How can one surface cover greasy side chains while also satisfying the charged ones beside them? That is the problem posed by a largely helical site on a DUF2249 domain-containing protein from Xanthomonadaceae, where leucines and a methionine lie among acidic residues and an arginine. The binder is a nanobody. All structures and effects described here come from computation, and none from experiment.

The target sequence, which may be one domain of the protein: MRIRLDLRHLPPPEPMERILDALSTLAPGQWLDASTPMRPLPLWSLLGRDGFAWRLLEDAPGHARMAIWQRGDAAASVSVEASAPP

The starting nanobody: QVQLQESGGGLVQAGGSLRLSCAASGTISRIRSTGWYRQAPGKERELVASIFGGGNTKYADSVKGRFTISRDNAKNTVYLQMNSLKPEDTAVYYCAVEKYNLRNLGLSITYWGQGTQVTVSS

Here is the predicted structure of the unmutated complex.
Amino acid sequence: MRIRLDLRHLPPPEPMERILDALSTLAPGQWLDASTPMRPLPLWSLLGRDGFAWRLLEDAPGHARMAIWQRGDAAASVSVEASAPP
Amino acid sequence: QVQLQESGGGLVQAGGSLRLSCAASGTISRIRSTGWYRQAPGKERELVASIFGGGNTKYADSVKGRFTISRDNAKNTVYLQMNSLKPEDTAVYYCAVEKYNLRNLGLSITYWGQGTQVTVSS
Repeated sequence: MRIRLDLRHLPPPEPMERILDALSTLAPGQWLDASTPMRPLPLWSLLGRDGFAWRLLEDAPGHARMAIWQRGDAAASVSVEASAPP
Repeated sequence: QVQLQESGGGLVQAGGSLRLSCAASGTISRIRSTGWYRQAPGKERELVASIFGGGNTKYADSVKGRFTISRDNAKNTVYLQMNSLKPEDTAVYYCAVEKYNLRNLGLSITYWGQGTQVTVSS
């Protein structure tokens, strides 16, 4: 199940806040599909240490798009693969 | 602003089991981890077990194989199942919640429960 967040219109630090809020309620089989104005580099190291997996789906000026899910969640991982852009 | 309610402590004979519960209420957004620490008289508070948002867990070496931490997100509750208890496990057990510090993501803000006594008799 994809949870879509488009946060490109928000100034820092609001995109980070919204992502962390969504992740605190992420359920098995769910994954977060987040769009932000810039790659959130500080976030990625935190996610790895806290047991999340992530994948950059798009990376263009003004648009970083990423999938985030619980590491080891096979249903979420399969759903991310099925939904990734070509 | 998160409030933690601990339960499940008490007196038990060696070899017995207890299950601790930590129910979180109030402002529960942006939780990074929930876990238990313990402090025996005259000793420093030490980590017992914790569970992170992505599902990974940590355990003190002294409790591995005997204690299991688990989470029920629907109830905002974290459990510590304690099996094969020993007199050395006697301590006050504290629930702790870490939240992400939005001003400095490298740091966490920790909130503590009041503690619950676990006493294991021979």

Residues are numbered sequentially along each chain, not by an antibody scheme. Each round makes substitutions in the template, the best design so far, and is compared with it.

What happens with leucine in place of Phe52 and asparagine in place of Gly54 in CDR2, plus lysine in place of Leu107 in CDR3? Predicted affinity decreases. In the template, the nanobody's Phe52 rests against target Asp50, Gly54 makes a backbone-to-backbone hydrogen bond with that aspartate, and Leu107 has no lasting contact. The variant cannot be placed reliably on the target, and no single substitution can be blamed.

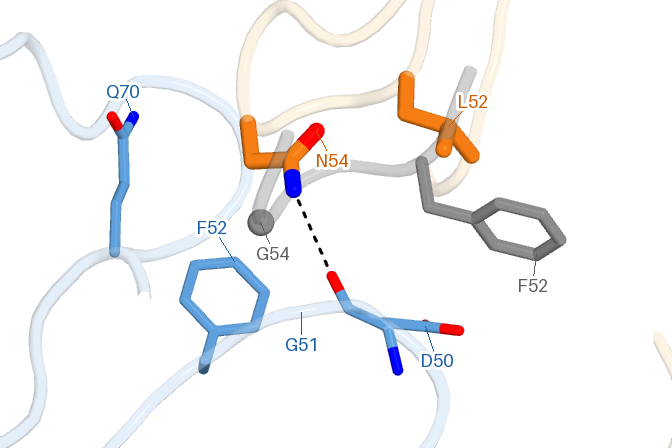
Asparagine at 54 and leucine at 52 near target Asp50 and Gln70, with old side chains gray, new ones orange and target residues blue. Throughout, dashed lines are the polar contacts of just the one model drawn; some don't hold up in repeat predictions, and the text doesn't count them.

How does the design fare with valine in place of Phe52, asparagine in place of Gly53 and valine in place of Tyr100? It is predicted to bind worse. The backbone of Gly53 normally hydrogen-bonds to target Gln70, while Tyr100, in CDR3, lies against target Leu20 and Leu46 and hydrogen-bonds to Asp50. The new pose is uncertain, though shrinking both aromatic residues may leave gaps.

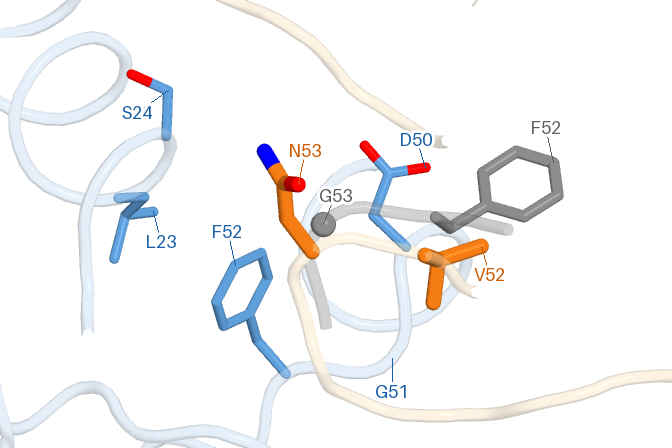
Asparagine at 53 and valine at 52 near target Leu23, Ser24 and Asp50.

What about lysine in place of Gly54 alone? This is predicted to be deleterious. No dependable pose emerges to show whether the backbone bond to target Asp50 survives. A positive charge might seem suited to an aspartate's neighborhood, but the long side chain may fit this part of the loop poorly.

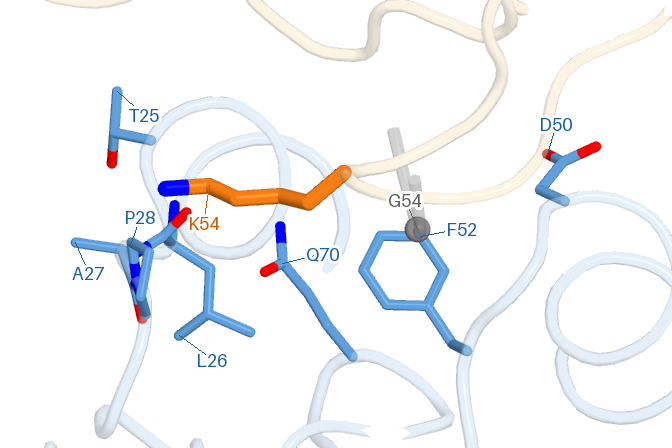
Lysine at 54, laid onto the earlier pose, near target Asp50, Phe52 and Gln70.

What follows from tyrosine in place of Gly53, aspartate in place of Gly54 and arginine in place of Asn56? The result is a poorer predicted binder, with no settled pose. Asn56 ordinarily hydrogen-bonds to the backbone of target Arg49 and touches Gly51, so all these CDR2 substitutions alter polar attachment points. Their effects cannot be separated.

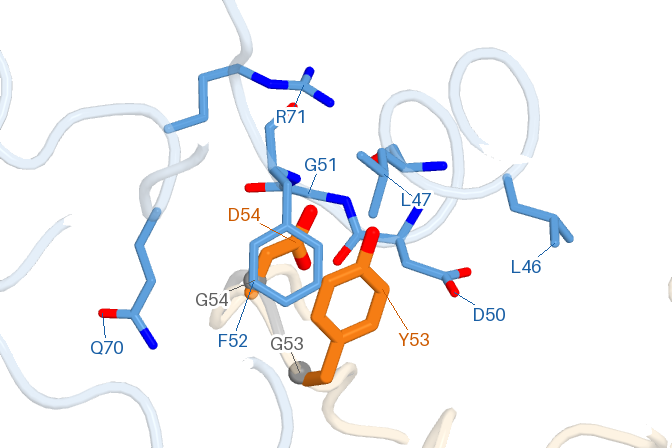
Tyrosine at 53 and aspartate at 54, laid onto the earlier pose, near target Asp50, Phe52 and Gln70.

What does methionine in place of Tyr100 do? Predicted affinity falls, and the pose becomes unreliable. Methionine is hydrophobic enough for target Leu20 and Leu46, but it lacks both the flat ring and the hydroxyl that can bond to Asp50. Either loss could matter.

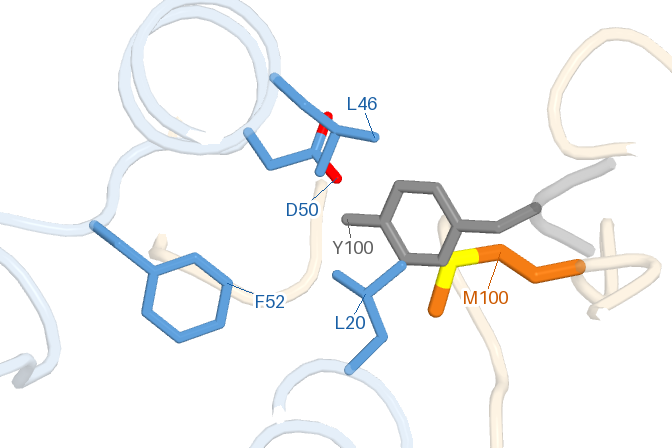
Methionine at 100 near target Leu20, Leu46 and Asp50.

And leucine in place of Tyr100? This variant is expected to be a weaker binder, again without a trustworthy pose. Leucine matches the target's leucines chemically but offers Asp50 nothing, which suggests that hydrophobicity alone is insufficient here.

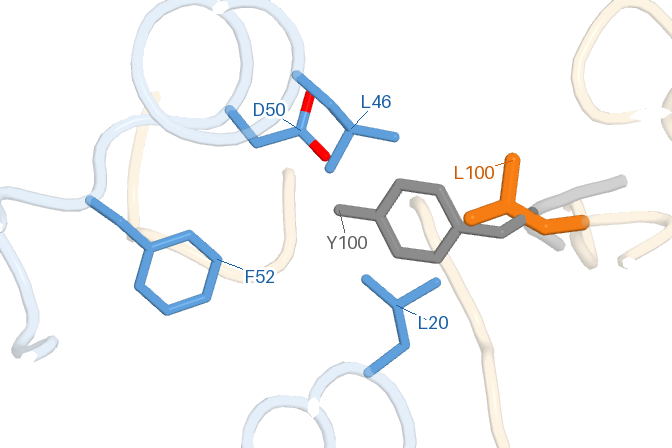
Leucine at 100 near target Leu20, Leu46 and Asp50.

What comes of tyrosine in place of the nanobody's Phe52? The substitution is predicted to be neutral, and the template keeps phenylalanine. Either ring rests against target Asp50, and the added hydroxyl finds no evident partner.

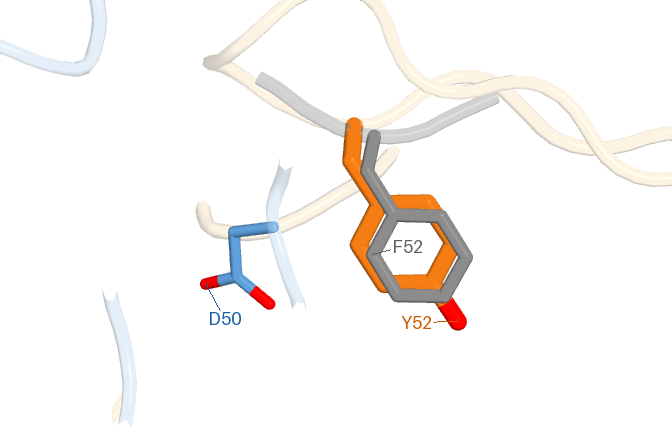
Tyrosine at 52 beside target Asp50.

What is the effect of aspartate in place of Ser29 in CDR1, with leucine in place of Gly53 and arginine in place of Gly54? Predicted affinity decreases. Ser29 only grazes target Asp21 and Ser24, and an aspartate there could be repelled by Asp21. With the pose undetermined, however, the substitutions at the glycines that bond to target Gln70 and Asp50 are equally suspect.

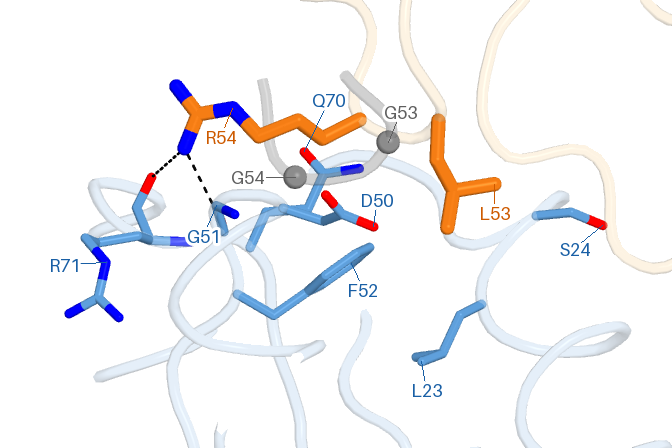
Arginine at 54 and leucine at 53 near target Ser24, Asp50 and Gln70.

How do histidine in place of Arg30, threonine in place of Gly54 and glutamine in place of Asn56 perform together? They are predicted to be deleterious. Arg30, in CDR1, stretches across target Glu17, Leu20 and Asp21, and histidine is shorter and mostly uncharged. That may contribute, but CDR2's links to target Arg49 and Asp50 are also at stake, and no clear pose distinguishes these causes.

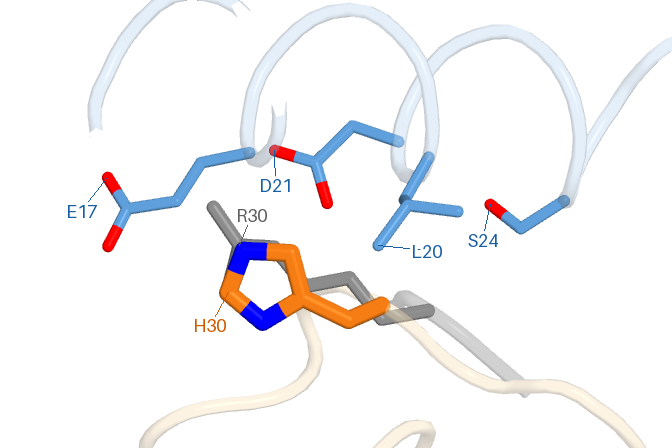
Histidine at 30 near target Glu17, Leu20, Asp21 and Ser24.

What if the nanobody has valine in place of Phe52, leucine in place of Gly53 and arginine in place of Tyr100? It is predicted to bind worse and takes no definite position on the target. Arginine could in principle pair with target Asp50, but it brings a charge toward Leu20 and Leu46. The lost ring at 52 and the added bulk at 53 are other possible causes.

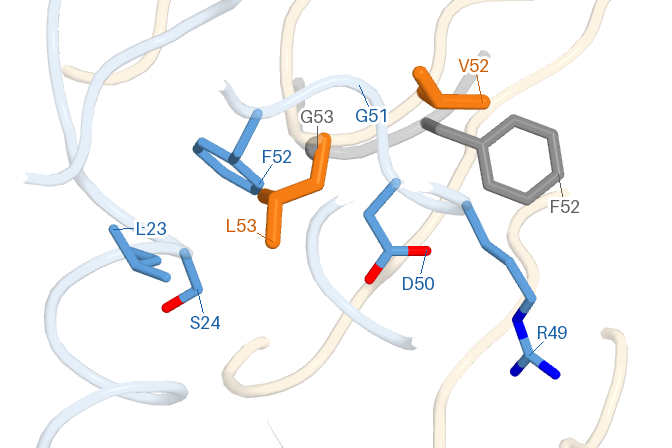
Leucine at 53 and valine at 52 near target Leu23, Ser24 and Asp50.

Does alanine in place of Ser29 make a difference? Predicted affinity stays about the same, so the starting design remains the template. Both small residues just brush target Asp21 and Ser24, and the serine hydroxyl appears to contribute little.

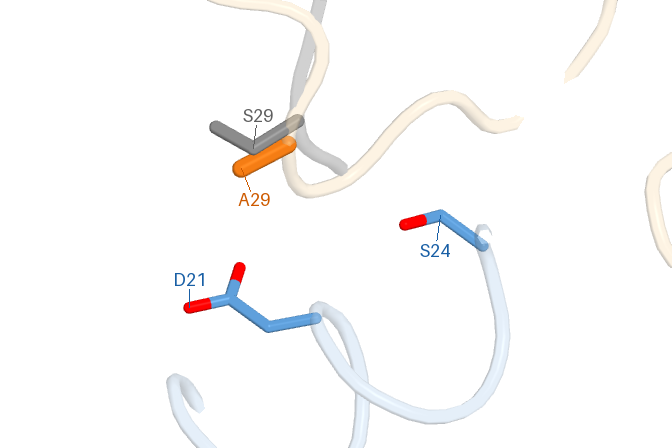
Alanine at 29 near target Asp21 and Ser24.

What happens with aspartate in place of Gly53? The variant is a poorer predicted binder. Glycine's backbone bonds to target Gln70, whereas the aspartate version gives no reliable pose. A negative charge may be unwelcome near the target's Asp50 and its hydrophobic Leu23 and Phe52.

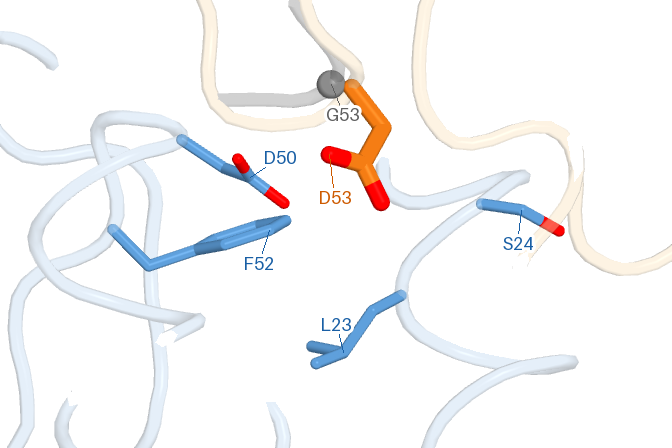
Aspartate at 53 near target Leu23, Ser24, Asp50 and Phe52.

What does arginine in place of Ser29 bring? Predicted affinity increases, and this design becomes the template. Where serine hardly reaches target Asp21, arginine lies against it and forms a salt bridge. Its length and charge apparently outweigh the loss of the hydrogen bond from the nanobody's Asn56 to the backbone of target Arg49.

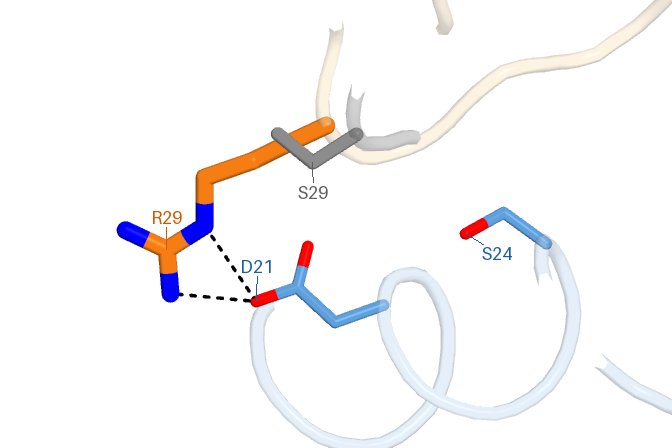
Arginine at 29 near target Asp21 and Ser24.

What about alanine in place of Ile31 in CDR1, with phenylalanine in place of Tyr100 and arginine in place of Gly106 in CDR3? Predicted affinity drops sharply, and no credible pose remains. In the template, Ile31 skims target Ser24 and Gly106 has no stable contact. Phenylalanine keeps the ring at 100 but removes the hydroxyl that bonds to target Asp50, a plausible cause that this round does not isolate.

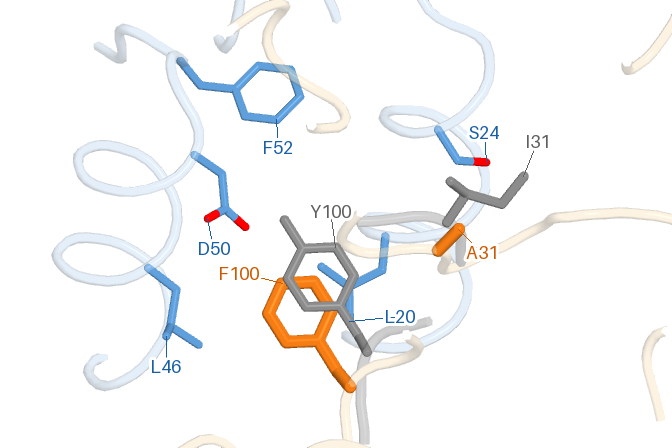
Phenylalanine at 100 and alanine at 31 near target Leu20, Ser24, Leu46 and Asp50.

How does phenylalanine in place of Arg103 fare? It is predicted to be neutral and is not kept. Neither side chain at this CDR3 position engages the target consistently. Elsewhere, the nanobody's Asn56 gains a hydrogen bond to the backbone of target Gly51 and Leu105 gains contact with target Met16, without an evident net benefit.

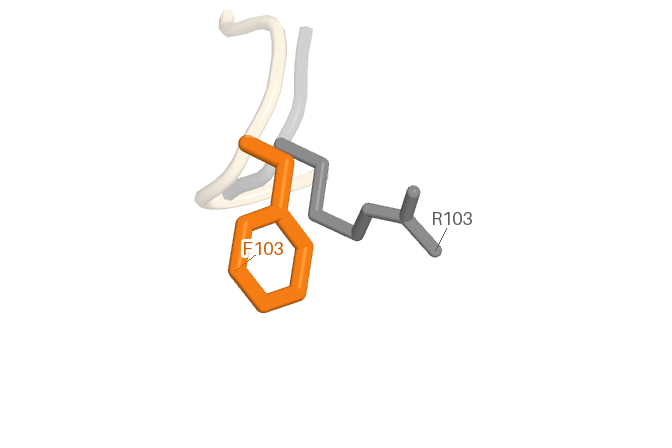
Phenylalanine at 103, with no target residue close enough to draw.

What results from histidine in place of Gly53, asparagine in place of Gly54 and valine in place of Leu102? The design is expected to be a much stronger binder, and all three substitutions enter the template. His53 gives up glycine's bond to target Gln70 and settles against target Ser24 and Phe52. Asn54 loses the backbone bond to Asp50 and lightly touches Gln70. In CDR3, Val102 contacts target Met16 as well as the Glu17 that leucine reached.

Elsewhere, the nanobody's Leu105 gains contact with Met16 and a backbone hydrogen bond to Arg49, while its Asn56 leaves target Gly51 and its Asn73 loses a bond to the backbone of target Leu26. The added packing may explain the gain, though no substitution can take sole credit. Evidently neither glycine is indispensable, and Asn54, part of a poorer variant in the first round, is acceptable in this company.

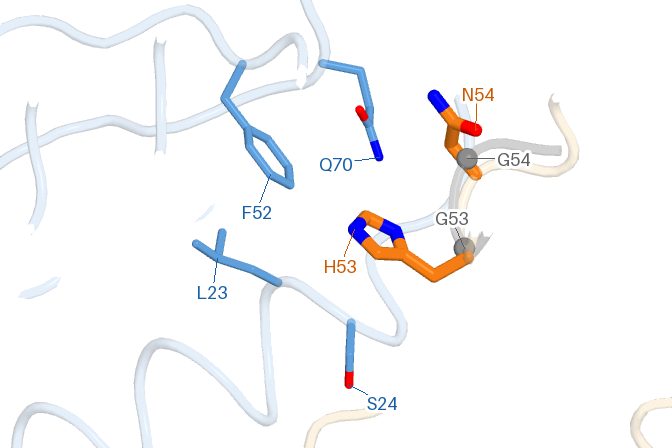
Histidine at 53 and asparagine at 54 near target Ser24, Phe52 and Gln70, with the old binder laid onto the new pose.

What is the effect of asparagine in place of Arg32 in CDR1? Predicted affinity decreases greatly, and the pose is no longer dependable. Arg32 sits close to the like charge of target Arg49 but forms a salt bridge with Asp50. Short, neutral asparagine would remove both interactions, and the outcome suggests that the bridge is worth much more than the repulsion costs.

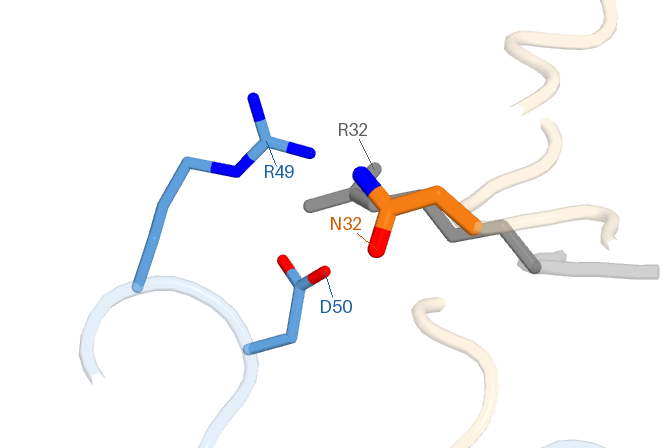
Asparagine at 32 near target Arg49 and Asp50.

What comes of aspartate in place of Ser108 in CDR3? This is predicted to be beneficial and joins the template. Serine has no regular partner, whereas aspartate forms a salt bridge with target Arg49, possibly also easing that residue's repulsion of the nanobody's Arg32. Arg32 now lies against Arg49, and Asn54 meets and hydrogen-bonds to target Gln70, although Leu105 loses its backbone bond to Arg49.

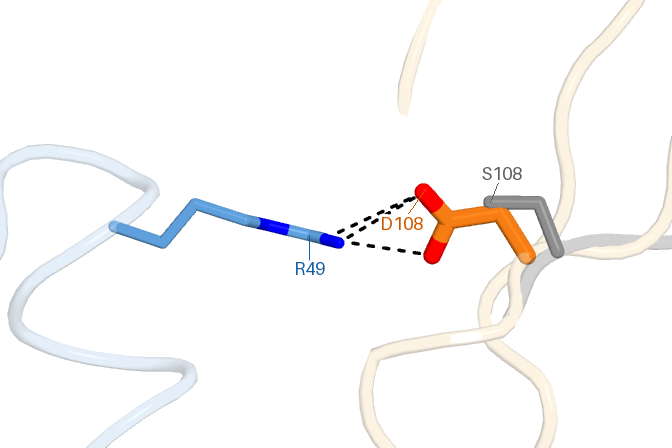
Aspartate at 108 beside target Arg49.

What happens with phenylalanine in place of Arg30? The variant is predicted to bind far worse and is set aside. The ring touches the same target residues as arginine, Glu17, Leu20 and Asp21, and Tyr100 even gains packing against Asp50, so the contacts alone do not explain the loss. The likely reason is that arginine's positive charge complements the acidic residues, which a nonpolar ring merely covers.

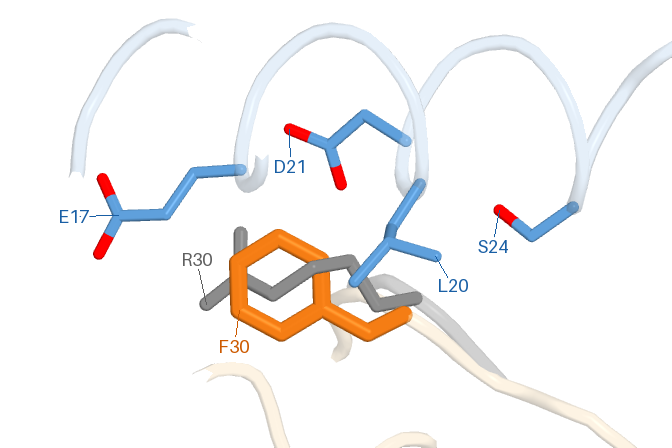
Phenylalanine at 30 near target Glu17, Leu20, Asp21 and Ser24.

The best design overall carries Arg29, His53, Asn54, Val102 and Asp108. Its interface is modelled with confidence, and it is predicted to bind far better than the starting nanobody.

Its sequence: QVQLQESGGGLVQAGGSLRLSCAASGTIRRIRSTGWYRQAPGKERELVASIFHNGNTKYADSVKGRFTISRDNAKNTVYLQMNSLKPEDTAVYYCAVEKYNVRNLGLDITYWGQGTQVTVSS

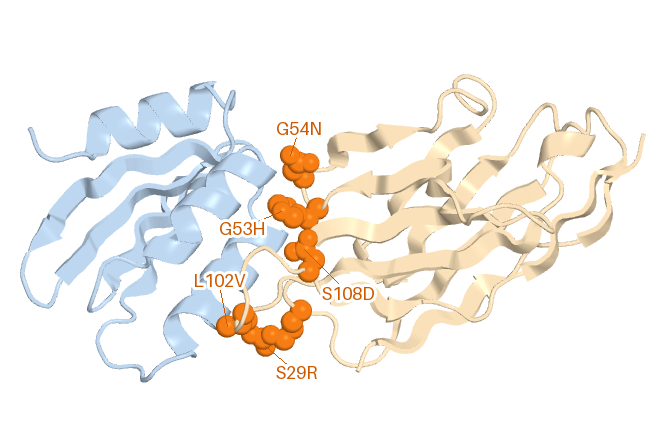
The whole final complex, with the target pale blue, the nanobody pale orange and side chains that differ from the start as orange spheres.

For this target, the predictions favor matched charges around a hydrophobic center. CDR1 needs long, positive side chains: Arg29 for target Asp21, Arg30 across Glu17, Leu20 and Asp21, and Arg32 for Asp50. Target Arg49 is served by the negative Asp108 and the backbone of Gly106. Position 100 favors tyrosine, which both covers target Leu20 and Leu46 and bonds to Asp50. Nonpolar Val102 meets target Met16 and Glu17, while Leu105 covers Met16, Pro42, Leu43 and Leu46.

In CDR2, phenylalanine and tyrosine do about equally well at 52. His53 against target Ser24 and Phe52 and Asn54 at Gln70 are favored as a set with Val102. The predictions argue against phenylalanine at 30, asparagine at 32, leucine or methionine at 100, and, at least in the starting design, aspartate at 53 or lysine at 54.